The target is an SseB protein N-terminal domain-containing protein from Tumebacillus: MATLTQEQIDTMRKVWEEHLPALGTAGEPFYTLMKFEGEQNAGEIFAYPGIELPFGRQGMVIPLFPTVEIAQECESAIRISNPEWRVVGVSETFLGAVLNLVTFQEIKLVIGTSPTKSIVCDTEKVPELVEKIREHGFSEELLAVAAADSEQ

The starting design is a 94-residue minibinder: SSSLDGAPNATIRLTRIDEESMIELMQAVAGAAEGDEEALKKLLAFAGDNEKKQEVAKKIVDKKKKDADNNLDKLTTLFIEVYFFLSFEVVYYN

Co-folded model of the target and the binder:
């Protein structure tokens, strides 16, 4: 039976206290939009009705942006109506949690390349896309790595 | 294609847990990563009666438990990932 020492608990608590990304956090490699109350991350991830479902329903998506420049363009596109939503980098650990969440919930993950352009991801291919971006830098050609097969 | 405009009508929100519950979750994740069945039961109790959520939480631990063996950084990463998964909820606005 594992028992964490007080030193281990203290170490993990410190990481837990900083678990939400701050403004200026670098992407690994992705960025997203999260809600801020001033300088404090409110713990909310931007989601929007980005796909159509049967019977006129709309499917919710979480956008990931492959560069800070793309993320900032998208932030600017919504800022007038939504000033509290700010760009933050997505850590590898945070990305893992998001991938599990979209698998569990009926939410899709998209990679956004502009305020009006995105691709729906095959969640299981996202780690491969991450590795390709880390190795080569982002280019739109790499989106094919993670694109959902339903695209013709 | 999709367009990023307008206000969200739903968000994905992190539900905060108190420090005592956080430490209990740390202990449960550490024990479950070592194969302790009692610790796994405690971990799955954080998902309440949601069997699908329990299944995903177990898969997260099973996938990464070898990485966490004798490695506090990897164990901490596992704990944070499990914490995020259990604590994020979709909240709809009217």
């Amino acid at each position: 039976m594992a028992t964490l020492t007080q030193e281990q608990i203290d170490t993990m608590r410190k990481v837990w206290e900083e678990h939400l990304p701050a403004l200026g956090t670098a992407g690994e490699p992705f960025y997203t939009l999260m809600k801020f109350e001033g300088e404090q991350n409110a713990g909310e991830i931007f989601a929007y009705p980005g796909i159509e479902l049967p019977f006129g329903r709309q499917g919710m998506v979480i956008p990931l942006f492959p560069t800070v420049e793309i993320a900032q363009e998208c932030e600017s596109a919504i800022r007038i109506s939504n000033p509290e939503w700010r760009v933050v980098g997505v850590s590898e650990t945070f990305l893992g949690a998001v991938l599990n969440l979209v698998t569990f919930q009926e939410i899709k993950l998209v990679i956004g390349t502009s305020p009006t352009k995105s691709i729906v991801c095959d969640t299981e291919k996202v780690p491969e896309l991450v590795e390709k971006i880390r190795e080569h830098g982002f280019s739109e050609e790499l989106l094919a790595v993670a694109a959902a097969d339903s695209e013709q | 294609s999709s367009s990023l405009d307008g206000a969200p009508n739903a968000t994905i929100r992190l539900t905060r847990i108190d420090e005592e519950s956080m430490i209990e979750l740390m202990q449960a994740v550490a024990g479950a990563a070592e194969g302790d069945e009692e610790a796994l039961k405690k971990l799955l109790a954080f998902a309440g009666d949601n069997e699908k959520k329990q299944e995903v939480a177990k898969k997260i631990v099973d996938k990464k438990k070898k990485d966490a063996d004798n490695n506090l950084d990897k164990l901490t990463t596992l704990f944070i990932e499990v914490y995020f998964f259990l604590s994020f909820e979709v909240v709809y606005y009217n």

The site has two main parts. One is a target strand running from E44 to Y48, which pairs with the binder's first strand while the binder's opening loop lies near the target's F46 and P115. The other is a helical face, including the target's M12, W16, H19 and F104, which meets the binder's helices.

All structures here are predicted, and every outcome is computed from them rather than measured. Each mutant alters the parent sequence, meaning the best binder so far.

## Mutant 1: L4F and I12E

Problem: The binder's loop residue L4 nestles among the target's F46, Y48, C74 and P115, and its strand residue I12 meets the target's I45, I62, L101 and I107. What happens with L4F and I12E?

Solution: The mutant comes out far behind in the prediction, with no reliable docked structure. Burying a charge among greasy side chains is a likely cause, though the phenylalanine may also fit poorly.

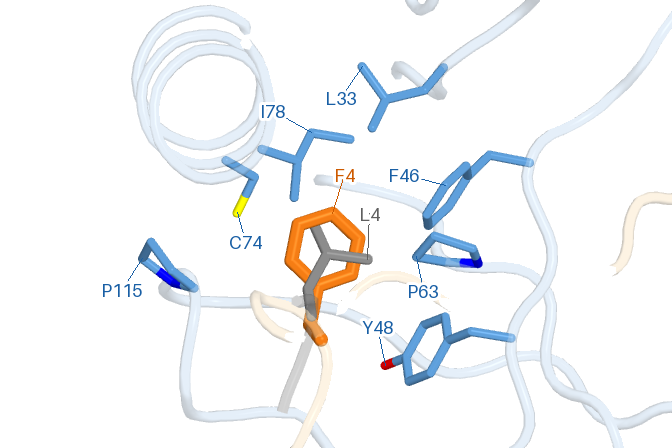
L4F near the target's F46, Y48, C74 and P115, with the old side chain gray, the new one orange and target residues blue. These views use one predicted model apiece and draw its polar contacts as dashes; a bond that most other predictions lack is treated as absent in the text.

## Mutant 2: K52E and T76S

Problem: The binder's K52 rests on the target's F104, and its T76 on the target's M12 and V15. How do K52E and T76S fare?

Solution: They come out ahead in the prediction and enter the parent sequence. E52 still touches F104, while S76 keeps only V15 and the binder's L75 picks up M12. The smaller serine may let the helix settle, but either mutation could be responsible.

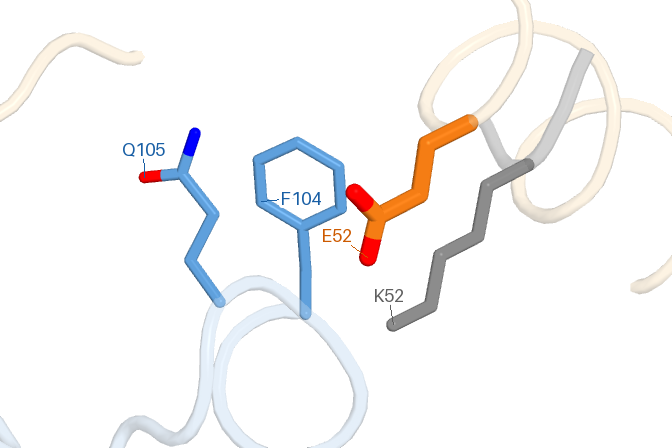
K52E beside the target's F104 and Q105.

## Mutant 3: P8F and M26F

Problem: The binder's P8 lies against the target's F46 and W85, and its M26 against the target's M12 and R13. Is there room for P8F and M26F?

Solution: The prediction puts this mutant far behind. F8 trades W85 for the target's N82, and F26 trades R13 for the target's L4. Losing proline may loosen the loop, and a rigid ring may fit less well than flexible methionine.

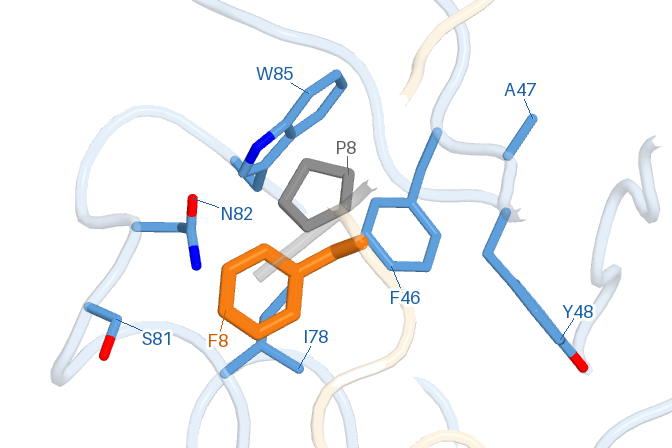
P8F with the target's F46, N82 and W85.

## Mutant 4: G6W and M26W

Problem: The binder's G6 only grazes the target's F46, I78 and N82, while its M26 lies on the target's M12 and R13. What do G6W and M26W do?

Solution: This pair also comes out far behind in the prediction. W6 reaches the target's F46, F65, I78 and P115, but the binder's L4 loses F46 and C74, and W26 lets go of R13. The tryptophan at 6 may be crowding out a useful neighbor.

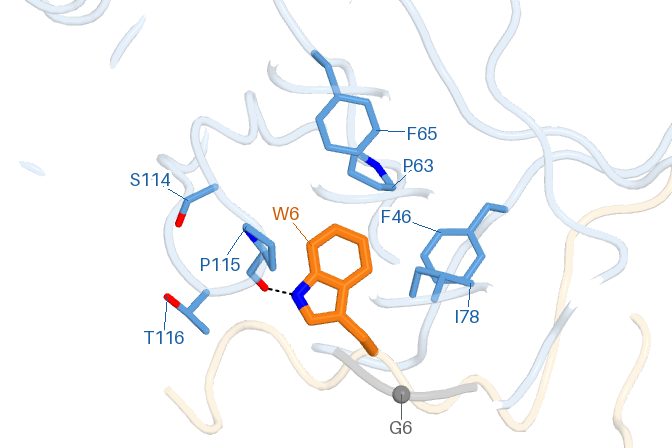
G6W among the target's F46, F65, I78 and P115.

## Mutant 5: A7V, K66E and F85I

Problem: The binder's A7 brushes the target's N82, its K66 has no lasting contact, and its F85 leans on the target's F104. Where do A7V, K66E and F85I land?

Solution: They land ahead in the prediction, and all three carry forward. I85 touches the target's N100 as well as F104, while positions 7 and 66 gain nothing. Isoleucine may fit this helical surface better, though it is not tested alone.

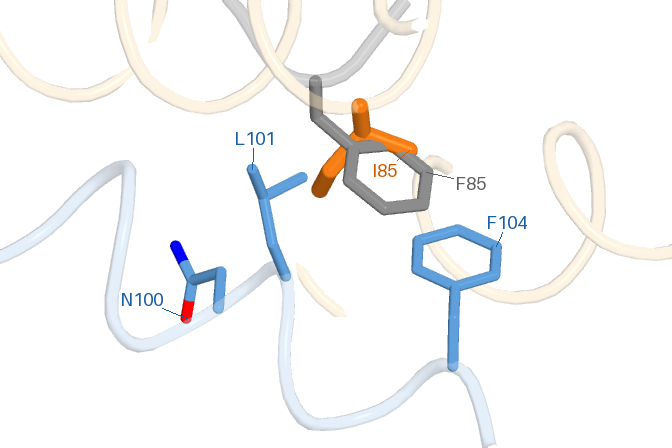
F85I facing the target's N100, L101 and F104.

## Mutant 6: A10M and T11S

Problem: In the binder's first strand, A10 touches the target's M60, and T11 hydrogen-bonds to the target's E44 and rests on W85. What follows from A10M and T11S?

Solution: The mutant comes out ahead in the prediction and becomes the parent sequence. M10 spreads over the target's A47, Y48, P49 and M60 and forms a backbone hydrogen bond with A47. S11 keeps the bond to E44. Better strand pairing is a plausible reason.

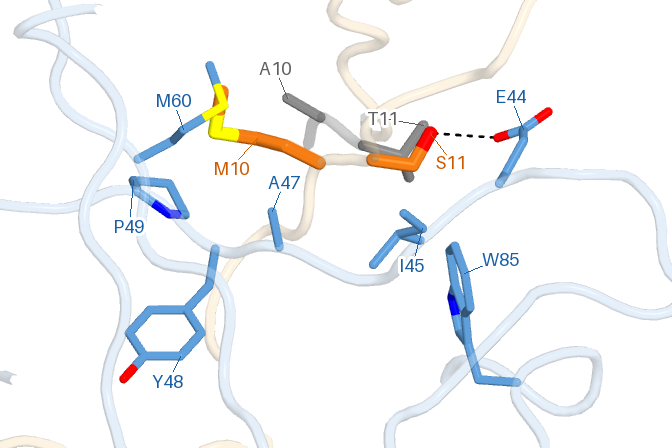
A10M and T11S along the target's E44, A47, Y48, M60 and W85.

## Mutant 7: V7A, I17T and E81I

Problem: The binder's V7 skims the target's Y48, its I17 sits on the target's W16, and its E81 on the target's A97. How do V7A, I17T and E81I compare?

Solution: Together they fall far behind in the prediction. A7 settles on Y48 and I81 adds the target's G96 and N100, but T17 nearly loses W16. Uncovering that tryptophan may cost something, although the contacts hardly explain so large a drop.

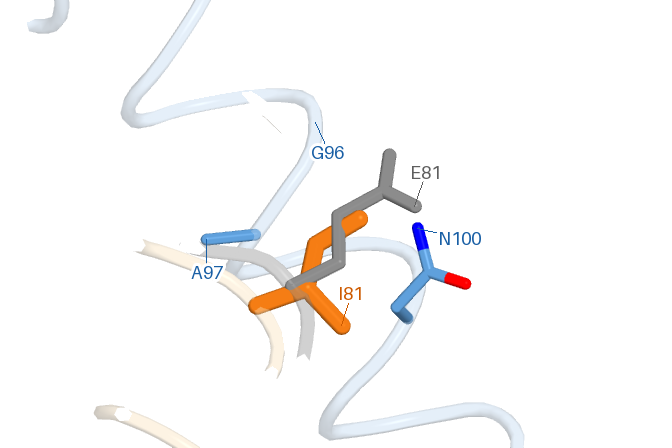
E81I beside the target's G96, A97 and N100.

## Mutant 8: M26W and A30F

Problem: The binder's first helix puts M26 on the target's M12 and R13, and A30 on the target's L4. Can it take M26W and A30F?

Solution: The prediction leaves this mutant behind. W26 again shifts from R13 to the target's L4, and F30 adds the target's A2. The binder's L72 and L75 both lose M12, suggesting that the added bulk pushes the helices out of place.

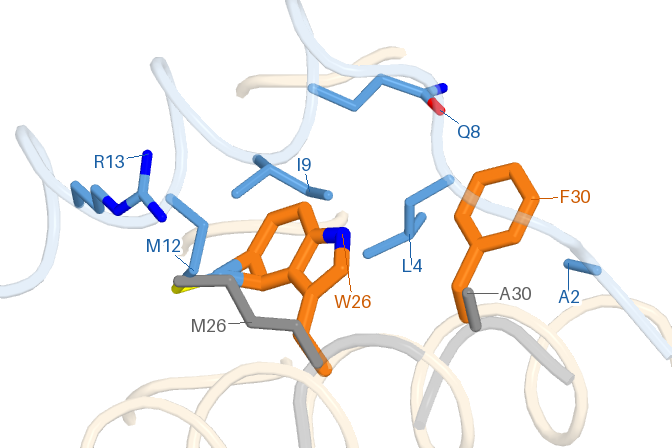
M26W and A30F near the target's A2, L4, M12 and R13.

## Mutant 9: F84L and F88W

Problem: The binder's F84 fits among the target's H19, F94, A97 and V98, and its F88 covers the target's L101, F104 and I107. What about F84L and F88W?

Solution: The pair comes out behind in the prediction. W88 keeps the same partners, but L84 retains only A97. Leucine probably underfills the space that the ring occupied.

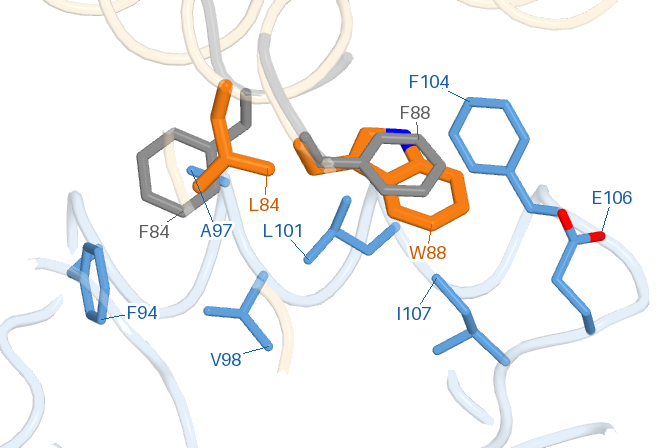
F84L and F88W against the target's F94, A97, V98, L101 and F104.

## Mutant 10: A39Q and F88N

Problem: The binder's A39 touches the target's M1, and its F88 lies over the target's L101, F104 and I107. What changes with A39Q and F88N?

Solution: The mutant comes out about level in the prediction, so the parent sequence stays. Q39 keeps M1, while N88 drops I107 and hydrogen-bonds to the target's Q105. That bond may offset the lost ring.

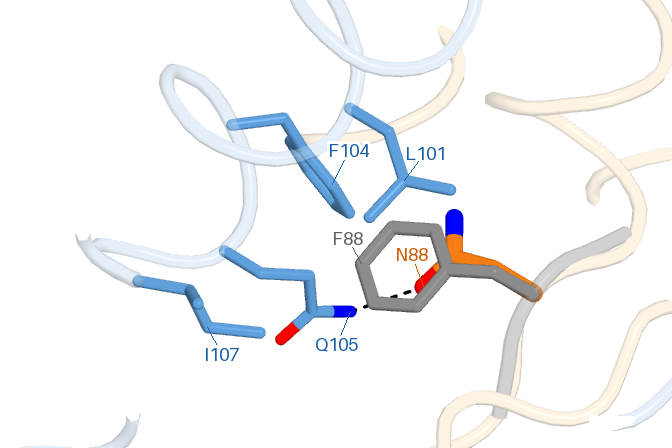
F88N with the target's L101, F104, Q105 and I107.

## Mutant 11: R13E and V90A

Problem: The binder's R13 forms a salt bridge with the target's E44, and its V90 touches the target's M60. How do R13E and V90A turn out?

Solution: They come out far behind in the prediction. E13 places a negative charge next to E44, and A90 loses M60. Swapping attraction for repulsion is the likeliest cause, though the lost packing may add to it.

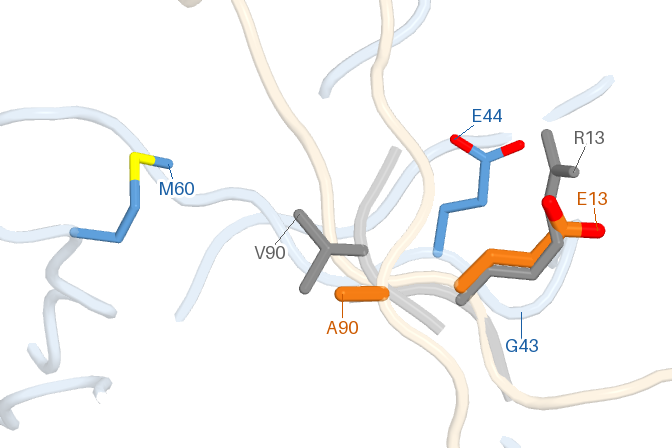
R13E and V90A near the target's E44 and M60.

## Mutant 12: E34T, E81D and Y83R

Problem: The binder's E34 meets the target's A2, its E81 the target's A97, and its Y83 the target's W16 and H19. What is the effect of E34T, E81D and Y83R?

Solution: In the prediction, the trio comes out behind. The shorter T34 and D81 scarcely reach the target, and R83 keeps W16 but loses H19. Thinner packing at all three positions could explain it.

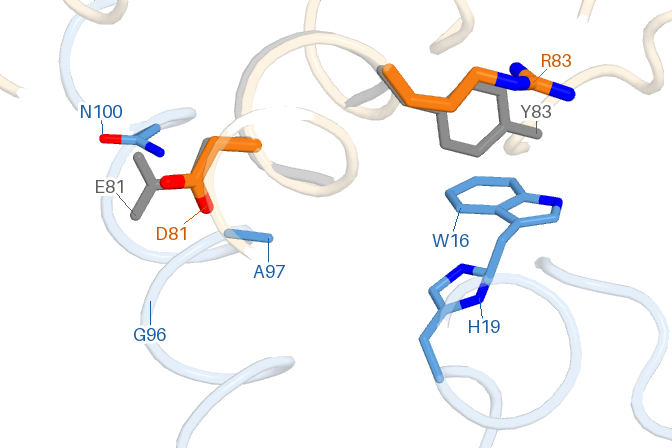
E81D and Y83R by the target's W16, H19 and A97.

## Mutant 13: M26V and F79R

Problem: The binder's M26 and F79 share the target's M12, with M26 also touching the target's R13 and F79 its W16. What do M26V and F79R bring?

Solution: The mutant ends up far behind in the prediction, and no dependable complex emerges. Arginine probably suits this hydrophobic patch poorly, and valine has less reach than methionine.

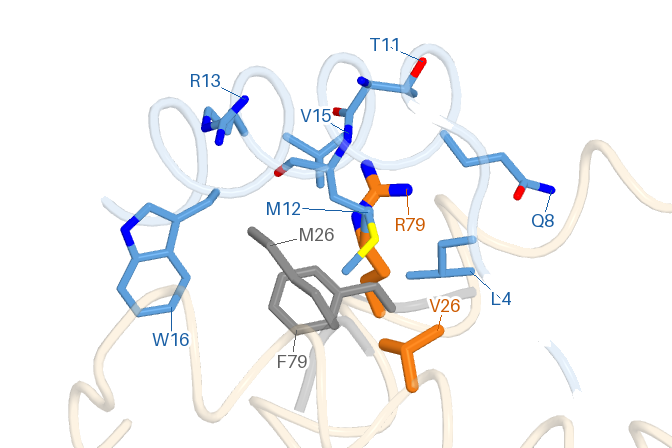
F79R and M26V around the target's M12, R13 and W16.

## Mutant 14: L4W and S11R

Problem: The binder's L4 sits among the target's F46, Y48, C74 and I78 and makes a backbone hydrogen bond with P115. Its S11 bonds to the target's E44. Where do L4W and S11R leave things?

Solution: This mutant comes out behind in the prediction. R11 forms a salt bridge with E44, but W4 moves toward the target's I70 and E73 and loses the P115 bond. The binder's M10 also loses its bond to A47, so disturbed backbone pairing may outweigh the new bridge.

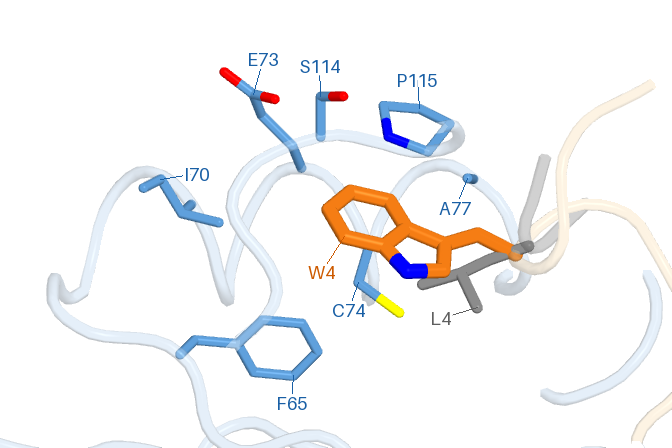
L4W near the target's F65, I70, E73, C74 and P115.

## Mutant 15: R13N, M26Y and E34F

Problem: The binder's R13 pairs with the target's E44, its M26 lies on the target's M12 and R13, and its E34 on the target's A2. How do R13N, M26Y and E34F do?

Solution: The prediction places them behind. N13 gives up the salt bridge, Y26 shifts toward the target's L4 like the earlier rings, and F34 finds no stable partner. Any of these could contribute.

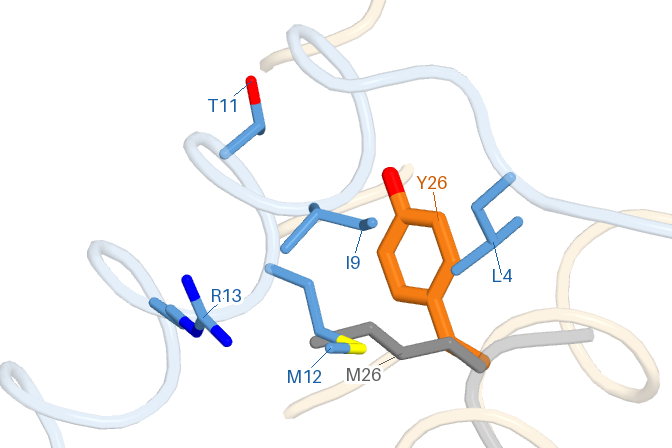
M26Y beside the target's L4, M12 and R13.

## Mutant 16: N9G, I80V and Y93F

Problem: The binder's N9 hydrogen-bonds to the target's N82, and its Y93 to the target's K35 and E44. Its I80 touches the target's V15, W16 and T93. What comes of N9G, I80V and Y93F?

Solution: The mutant comes out roughly even in the prediction and is not kept. V80 holds the same partners, and F93 rests on the target's W85. The hydrogen bonds from 9 and 93 vanish, so they may be dispensable or offset elsewhere.

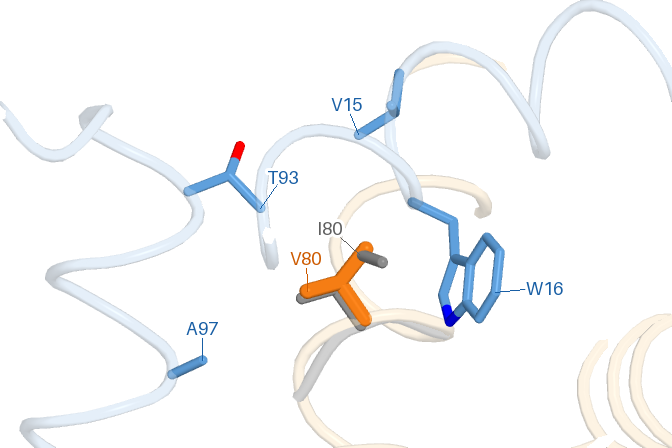
I80V facing the target's V15, W16 and T93.

## Mutant 17: M10A and Y93F

Problem: The binder's M10 covers the target's A47, Y48, P49 and M60, and its Y93 bonds to the target's K35 and E44. What happens with M10A and Y93F?

Solution: The prediction has them about level, and the parent sequence stands. F93 lies against K35 and the target's W85. A10 loses the side-chain packing but keeps the backbone bond to A47, suggesting that the gain in mutant 6 owes little to methionine's bulk.

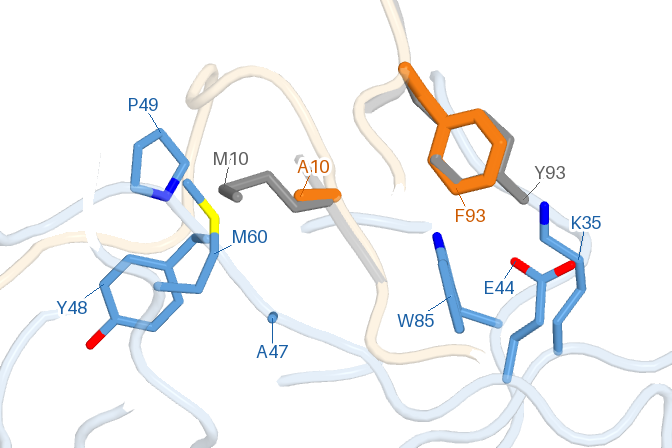
M10A and Y93F with the target's K35, E44, A47, M60 and W85.

## Mutant 18: R16Y and K42L

Problem: The binder's R16 brushes the target's E37, N41 and A42, and its K42 just reaches the target's M1. Do R16Y and K42L matter?

Solution: They come out about even in the prediction and are not carried forward. Y16 makes no lasting contact, and L42 rests on M1. Both positions are probably too peripheral to matter much.

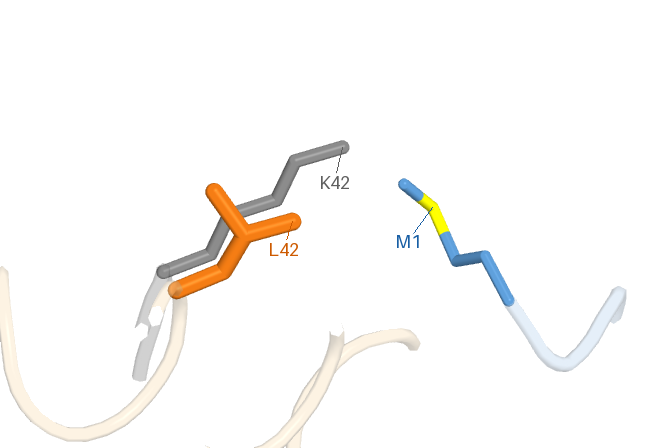
K42L next to the target's M1.

## What the predictions favor

The best design overall is mutant 6, which carries A7V, A10M, T11S, K52E, K66E, T76S and F85I. It comes out far ahead of the start in the prediction, with a confidently modelled interface.

Its sequence is: SSSLDGVPNMSIRLTRIDEESMIELMQAVAGAAEGDEEALKKLLAFAGDNEEKQEVAKKIVDKKKEDADNNLDKLSTLFIEVYFILSFEVVYYN

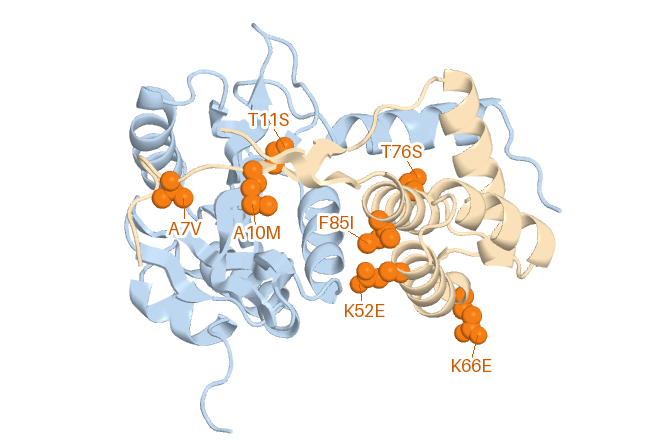
The final complex, with the target pale blue, the binder pale orange and the side chains that differ from the start as orange spheres.

Every mutant combines mutations, so lessons about single positions are inferences. Along the target's strand, the predictions favor backbone pairing from binder positions 10, 12 and 14, a hydrophobic residue at 12, and arginine at 13 opposite the target's E44. Leucine at binder position 4 suits the hollow by the target's F46 and P115.

On the helical face, they favor flexible methionine at binder position 26 and aromatic rings at 79, 83 and 84, covering the target's M12, W16, H19 and F94. Binder positions 10, 16, 42, 88 and 93 appear more forgiving.

The changes to avoid, by these predictions, are charges in the hydrophobic patches, an acid at binder position 13, and large rings at 4, 6, 8, 26 or 30, where new contacts tend to come at the expense of existing ones.